Target, an S100/CaBP-9k-type calcium-binding protein from Oryzias melastigma: MVELSSLEKAINSVVTQFHSAAGGGSTMNSSQFKDMLSKELPLLGKTVESEDGMAKVMQQMGVKSGENISFENFWKLFNNQAVELFKTMYKEKSPKCNCLLQ

Starting binder, a 91-residue minibinder: SDEENALEVFSFLAVFAVAIGDDELIEVKEEAEELLFKGDIKKAFELLKNKMKKMPEEQKEEILEFVSEHKDNPVGRIFAEFIKTIFKEDS

The two are predicted to dock like this:
Amino acid sequence: MVELSSLEKAINSVVTQFHSAAGGGSTMNSSQFKDMLSKELPLLGKTVESEDGMAKVMQQMGVKSGENISFENFWKLFNNQAVELFKTMYKEKSPKCNCLLQ
Amino acid sequence: SDEENALEVFSFLAVFAVAIGDDELIEVKEEAEELLFKGDIKKAFELLKNKMKKMPEEQKEEILEFVSEHKDNPVGRIFAEFIKTIFKEDS
Repeated sequence: MVELSSLEKAINSVVTQFHSAAGGGSTMNSSQFKDMLSKELPLLGKTVESEDGMAKVMQQMGVKSGENISFENFWKLFNNQAVELFKTMYKEKSPKCNCLLQ
Repeated sequence: SDEENALEVFSFLAVFAVAIGDDELIEVKEEAEELLFKGDIKKAFELLKNKMKKMPEEQKEEILEFVSEHKDNPVGRIFAEFIKTIFKEDS
């Protein structure tokens, strides 16, 4: 029996929860999004409790006010965090590349 | 949370692939993302694991060195665990 890594288990949980929160659809409104975040992603859930925090998260996802949120929009939110994490984790803060995001 | 860290690890793979110079890994990760968006999680990880198992030994050594240096970070620990399950299954 092949055991799933923590990465695989966590991604499975998030994808499953997104589709469940969207009512089986491919997009959700901001109320459904906030509800999913409070259950599955508590740090983001806390951020979006304020109007300012929600506006920033919507901007990072590239979603206009009042528009539905796709899973792809949500997923892109973490790309920026990954870039910042890479700068912190990679030896010598990207010593071989003057363009960090090639 | 573990879920938030895992999302960062998955997104991190593309940036890391640039650092080790593996353009094909970037393409495979993008294909895996499309499968995840459809809910085909098992196929998505199957693509990633297959690519990583076939990597040149030099690239595998670079990944292992990176994970050994970043075990203190929660994201680094999740990444290291994933990498070790792949390379240990390489028989």

The site was a mostly helical, hydrophobic surface formed by target L7, I11, V14, F71, W75, F78 and F86, bordered by polar residues such as E8, E40 and N79. The binder laid its first helix across this surface, with further contacts from its other four helices. Binding was never measured, and all structures and outcomes described here are computational predictions.

## Trial 1

The binder was changed from F to I at position 45 and from V to A at position 67. F45, in helix 3, had rested against target L7, E8 and I11, while V67, in helix 4, had no lasting contact with the target. The variant was predicted to bind far worse, and the starting design remained the running best. No reliable bound arrangement emerged. Both side chains shrank, which may have loosened packing at the interface or within the binder, but their effects could not be separated.

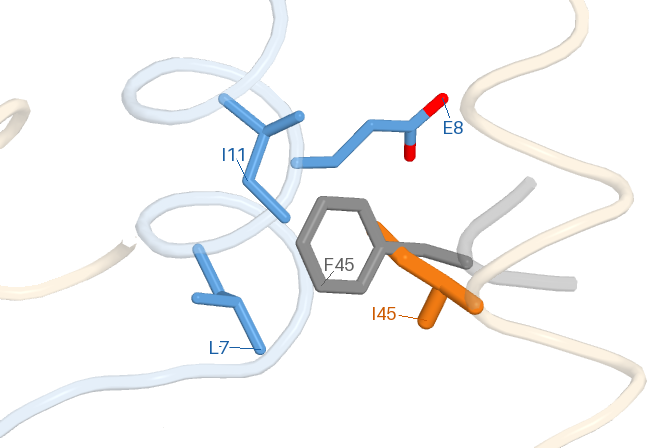
F to I at position 45 beside target L7, E8 and I11, with the old side chain gray, the new one orange and target residues blue. In every panel, a dashed line is a polar contact in that particular model; the discussion ignores those that don't recur across predictions.

## Trial 2

Two aspartates were introduced, F to D at position 37 and E to D at position 69. Binder F37, in helix 2, had lain against target F71, E72 and W75; E69 had no steady partner on the target. The modelled interface deteriorated sharply, leaving no credible pose, and the pair was dropped. Aspartate at 37 probably suited this patch poorly, as it would put a negative charge beside two aromatic rings and a glutamate.

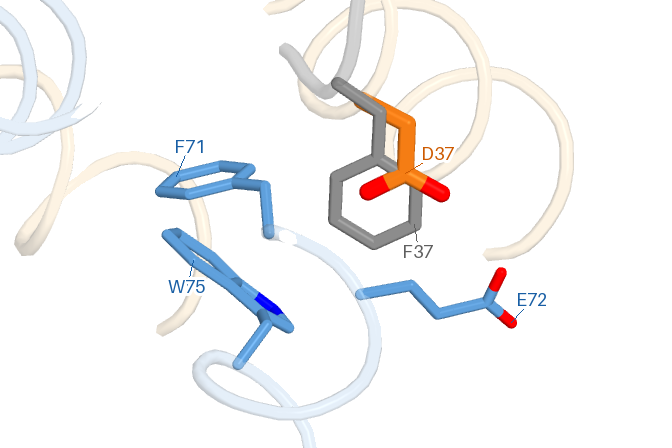
F to D at position 37, overlaid on the earlier pose, with target F71, E72 and W75.

## Trial 3

The changes were V to P at position 15 and K to R at position 42. Binder V15, in helix 1, had touched target V83 and F86, whereas K42, in helix 3, had made no regular contact. This design was expected to be a stronger binder and became the running best. P15 kept the contact with target F86, and R42 still had no steady partner. Binder F12 now also reached target A82 and L85, and binder E62 formed a salt bridge with target K96, although binder L7 lost target F74. Proline often bends a helix and may have reseated helix 1, though it was not tested alone.

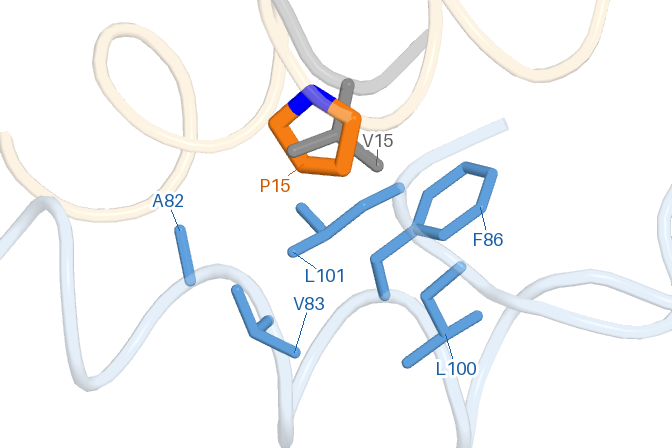
V to P at position 15, with target A82, V83 and F86.

## Trial 4

Histidine entered twice, as S to H at position 1 and K to H at position 49. Binder S1 had touched target P42, and K49, in helix 3, had formed a salt bridge with target E8. Predicted binding was much worse, so neither change was kept. The complex could not be modelled with confidence. Histidine is shorter than lysine and mostly uncharged, so it probably could not sustain the salt bridge; its bulk at position 1 may also have mattered.

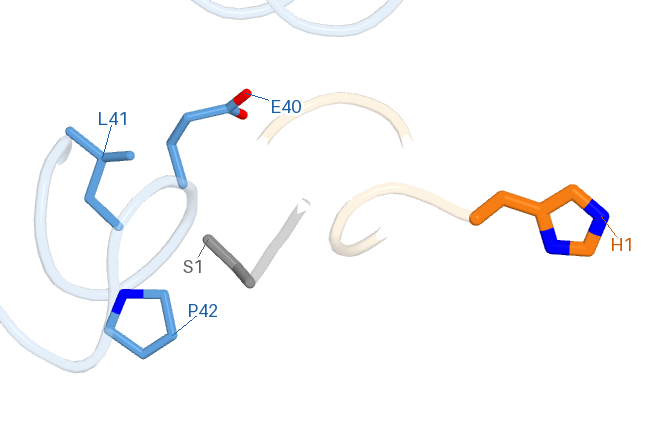
S to H at position 1, overlaid on the earlier pose, with target E40, L41 and P42.

## Trial 5

Helix 1 received E to Q at position 3 and V to S at position 9. In the starting complex, binder E3 had touched target A10 and V14 and sat near the like-charged target E40, while V9 had packed against target L7. The result was expected to be a far weaker binder and was discarded. It had no dependable pose. Glutamine should have relieved the charge repulsion, so the loss of hydrophobic packing with serine is a plausible but unproven cause.

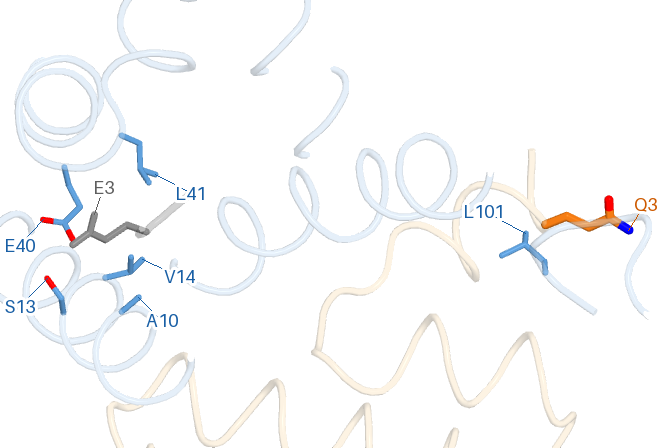
E to Q at position 3, overlaid on the earlier pose, with target A10, V14 and E40.

## Trial 6

This trial combined S to T at position 1 with G to A at position 39. Binder S1 had contacted target P42; G39 lay in a loop without a steady target contact. The modelled interface deteriorated severely, with no trustworthy placement of the binder, and the running best stood. The contacts did not explain this, although alanine can strain a turn that relies on the backbone freedom of glycine.

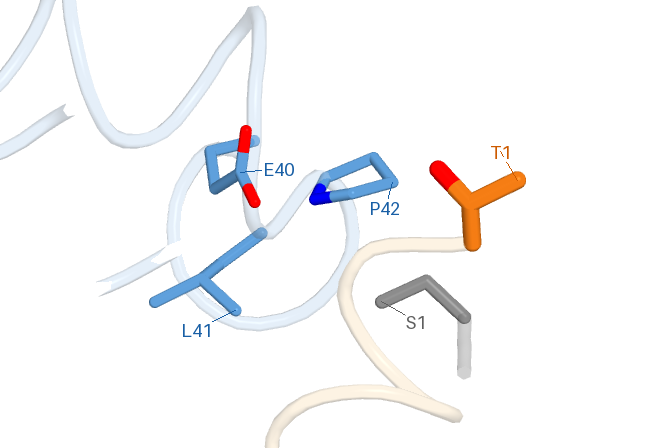
S to T at position 1, overlaid on the earlier pose, with target E40, L41 and P42.

## Trial 7

The binder took K to F at position 29 and F to E at position 82. K29, in helix 2, had hydrogen-bonded to target N79, and F82, in helix 5, had leaned on target L7. The variant was predicted to bind much worse and was set aside. No convincing complex was obtained. Either mismatch might account for this: phenylalanine cannot donate the hydrogen bond, and glutamate is a poor partner for leucine.

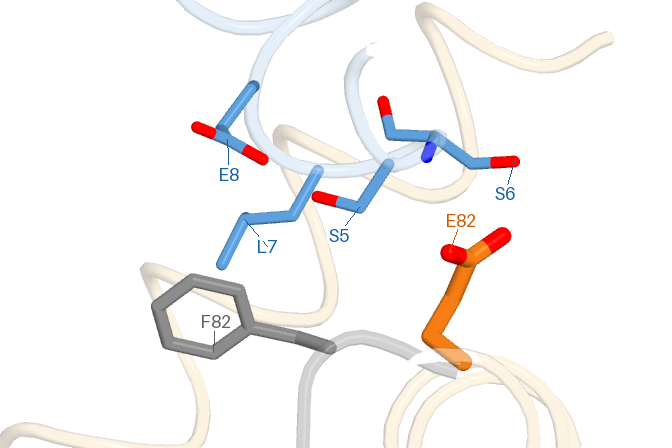
F to E at position 82, overlaid on the earlier pose, with target S6, L7 and E8.

## Trial 8

Adjacent positions in helix 1 were changed, L to R at position 7 and E to K at position 8. Binder L7 had nestled among target I11, V14, L41, W75 and F78, while binder E8 had only grazed target Q81, A82 and L85. A far weaker binder was expected, and the running best was unchanged. The pose became uncertain. Burying arginine in so hydrophobic a pocket would likely be costly, and the charge reversal next to it may have contributed.

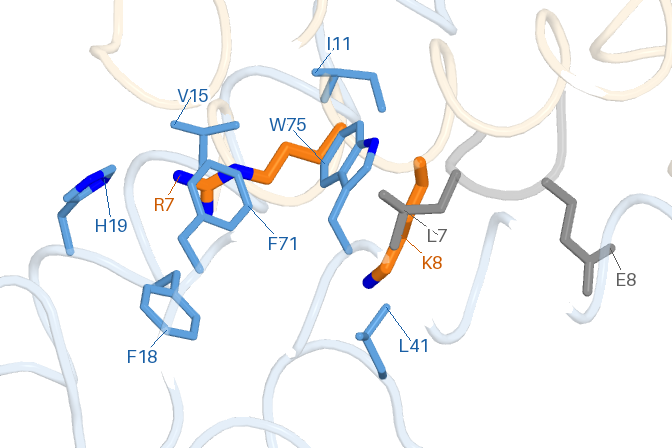
L to R at position 7 and E to K at position 8, overlaid on the earlier pose, with target I11, L41 and W75.

## Trial 9

Helix 2 received E to D at position 33 and L to I at position 36. Binder E33 had touched and hydrogen-bonded to target W75, and L36 had packed against target I11 and W75. The modelled interface improved, making this the running best. D33 kept its contacts and added a hydrogen bond to target N79, while I36 additionally reached target F71. The binder shifted, bringing its F10 and I41 onto target I11 as its L7 left that residue. The shorter acid and the reshaped hydrophobe may together have fitted more closely around target W75.

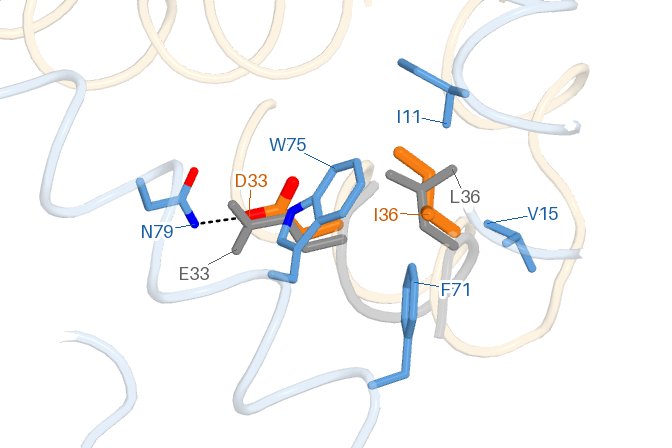
L to I at position 36 and E to D at position 33, with target I11, F71, W75 and N79.

## Trial 10

Phenylalanine was placed at two sites, L to F at position 7 and I to F at position 36. Binder L7 had touched target V14, W75 and F78, and I36 had touched target I11, F71 and W75. Binding was predicted to be far worse, and both changes were abandoned. No well-defined pose remained. Hydrophobic character was preserved, so crowding by one or both rings around target W75 is the likelier explanation.

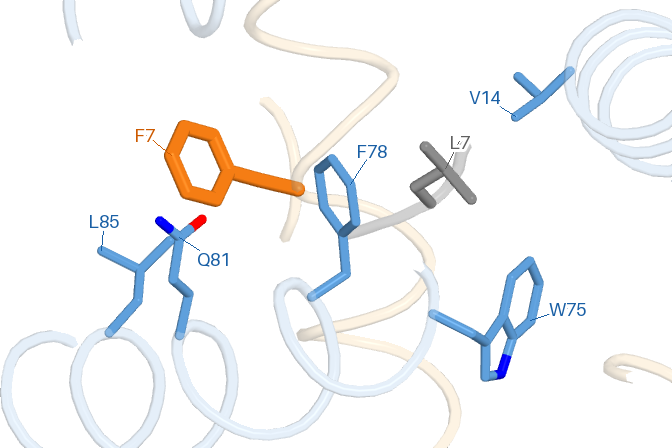
L to F at position 7, overlaid on the earlier pose, with target V14, W75 and F78.

## Trial 11

The changes were L to E at position 7, F to G at position 66 and I to V at position 86. Binder L7 had contacted target V14, W75 and F78; F66, in helix 4, had covered target F86 and Y90; and I86, in helix 5, had met target L4. The modelled interface deteriorated greatly, and the running best was retained. The binder could not be placed reliably. Glutamate would bring charge into the hydrophobic pocket, while glycine would remove aromatic packing and weaken a helix, so several causes were possible.

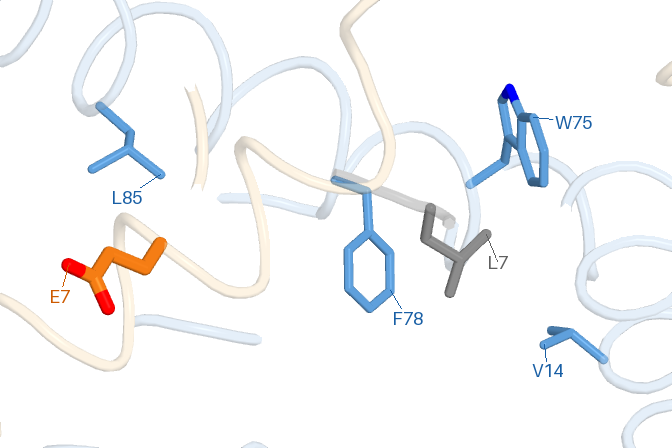
L to E at position 7, overlaid on the earlier pose, with target V14, W75 and F78.

## Trial 12

This variant carried L to V at position 7, F to L at position 12 and F to I at position 45. Binder L7 had touched target V14, W75 and F78, F12 had spanned target A82, L85, F86 and M89, and F45 had met target L7, E8 and I11. It was predicted to bind better and took over as the running best. V7 retained target W75 and F78, L12 kept all the partners of F12, and I45 exchanged target I11 for L4. Binder F10 gained target L7, and the backbone of binder V67 hydrogen-bonded to target Y90. Smaller hydrophobes may have let the surfaces settle together. Since I45 also appeared in trial 1, that loss probably reflected the alanine at 67 or the different surrounding sequence.

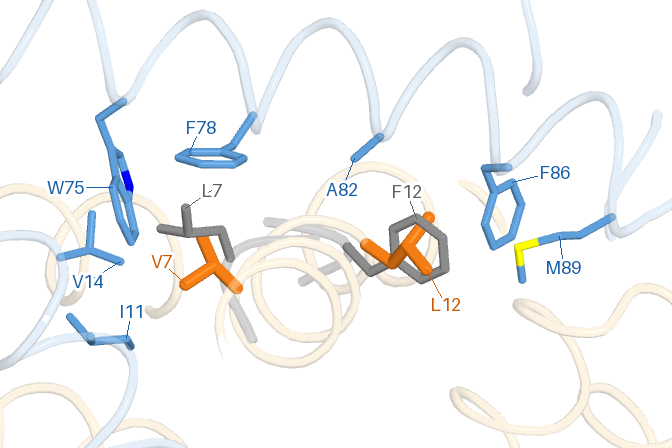
F to L at position 12 and L to V at position 7, with target W75, F78, A82, F86 and M89.

## Trial 13

The binder received A to Q at position 6, E to Q at position 69 and G to K at position 76. All had been marginal contacts: A6 with target V2, L7 and A10, E69 with target Y90, and G76 with target M89 and Y90. The variant was expected to be a much weaker binder and went no further. Its pose was unresolved. Alanine and glycine may have occupied spaces too tight for long side chains.

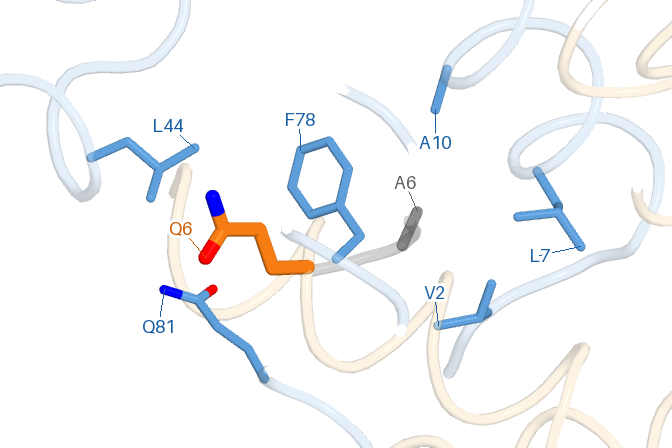
A to Q at position 6, overlaid on the earlier pose, with target V2, L7 and A10.

## Trial 14

The changes were F to M at position 16 and E to D at position 89. Binder F16, in helix 1, had packed against target F86, and E89, in the terminal loop, against target L4. Predicted binding was better, and this design became the running best. M16 stayed on target F86, D89 had no persistent contact, and binder L12 lost target L85. Flexible methionine may have fitted the ring more easily, but the contacts did not explain the gain.

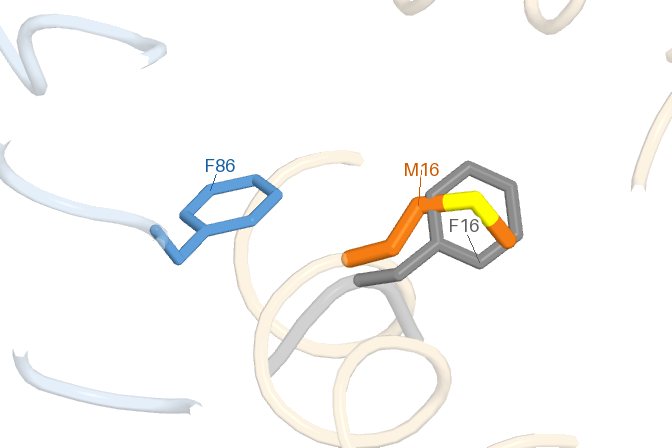
F to M at position 16, with target F86.

## Trial 15

This trial combined A to E at position 6, D to P at position 23 and I to V at position 41. Binder A6 had brushed target L7 and A10, D23 in helix 2 had no steady contact, and I41 in helix 3 had rested on target E8, I11 and N12. The modelled interface deteriorated badly, and nothing was carried forward. No reliable pose was found. A charge beside hydrophobic residues, a proline in a helix and shortened packing at 41 were all possible causes.

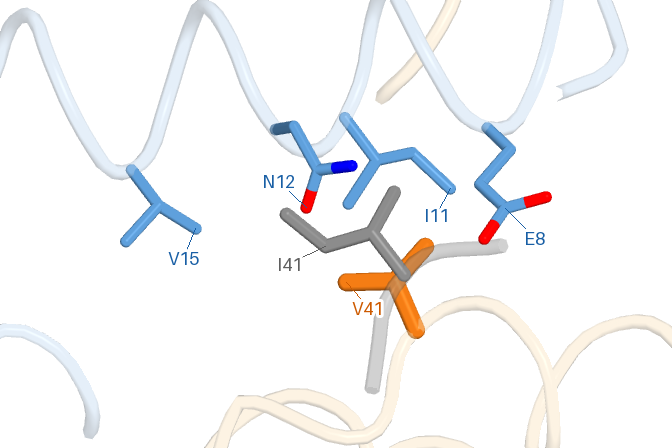
I to V at position 41, with target E8, I11, N12 and V15.

## Trial 16

A to E at position 6 and I to V at position 41 were applied with binder D23 left intact. As before, A6 had lightly touched target L7 and A10, and I41 had contacted target E8, I11 and N12. The variant was predicted to bind far worse and was dropped. It too lacked a credible pose, so the proline was not needed for the previous loss. Together with trial 13, this suggested little room at position 6, although valine at 41 was not excluded as a cause.

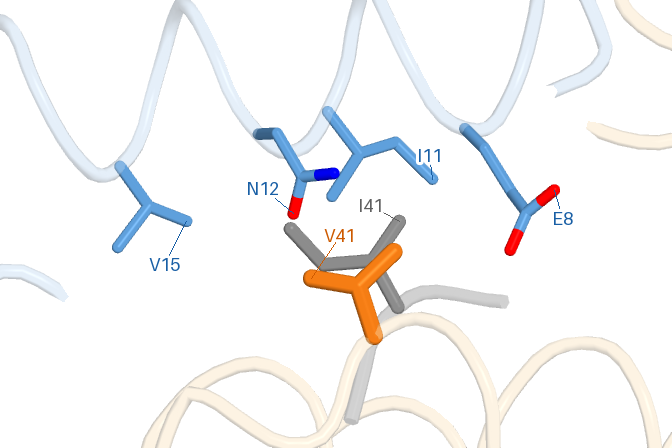
I to V at position 41, with target E8, I11, N12 and V15.

## Trial 17

The changes were F to L at position 37, I to A at position 45 and I to L at position 63. Binder F37 had touched target F71, E72 and W75, I45 had touched target L4, L7 and E8, and I63, in helix 4, had no regular contact. The design was expected to be a far weaker binder, so the running best held. L37 kept the same partners, A45 lost target L4, and L63 remained without a steady contact. The pose shifted: binder E4 lost its hydrogen bond to the backbone of target L43 and, though gaining one to target Q17, approached the like-charged target E40. Thinner packing and this repulsion may both have contributed.

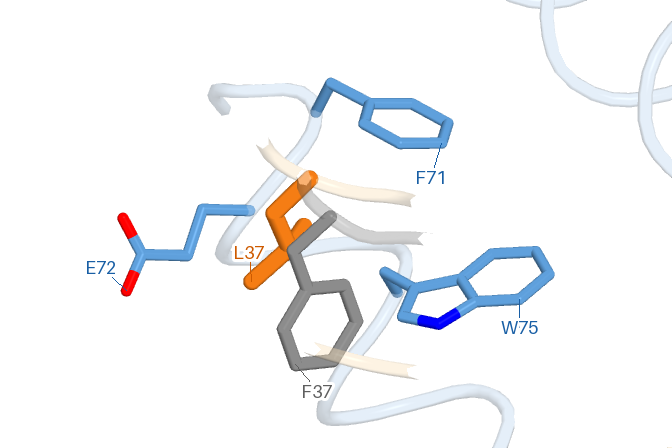
F to L at position 37, with target F71, E72 and W75.

## Final design

The overall best was the design from trial 14, which had a confidently modelled interface and was predicted to bind far better than the start. It carried V7, L12, P15, M16, D33, I36, R42, I45 and D89.

Final binder: SDEENAVEVFSLLAPMAVAIGDDELIEVKEEADELIFKGDIRKAIELLKNKMKKMPEEQKEEILEFVSEHKDNPVGRIFAEFIKTIFKDDS

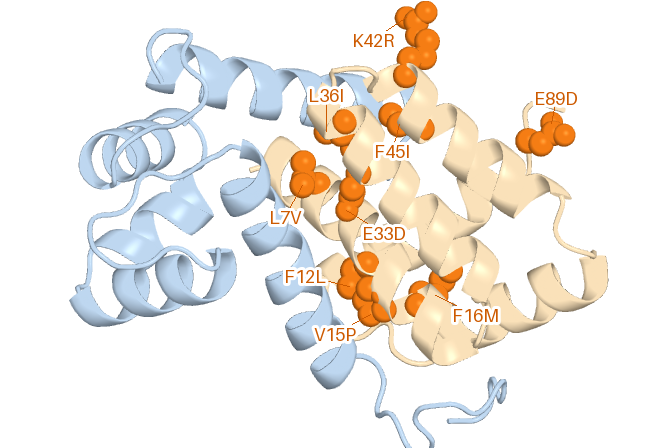
The final complex, with the target pale blue, the binder pale orange and side chains that differ from the start as orange spheres.

The predictions favored closely fitted hydrophobic side chains around target I11, W75 and F78: compact aliphatic residues at binder positions 7 and 36, and phenylalanines at 10 and 37. Target F86 was covered by binder L12, P15, M16 and F66, and the target's first helix by binder I41, I45 and F82. At the rim, the favored design placed hydrogen-bonding side chains at binder 29 and 33 for target N79, arginine at 42 for a salt bridge with target E8, and glutamates at 3 and 4 for hydrogen bonds to target S13 and Q17 and the backbone of target L43 and L44.

The predictions disfavored variants with charge at binder 7, 37 or 82, aromatic bulk at 7 and 36, long side chains at 6, or positions 45 and 66 cut back to alanine and glycine. Because no change was tested alone, these preferences remain inferences from combinations.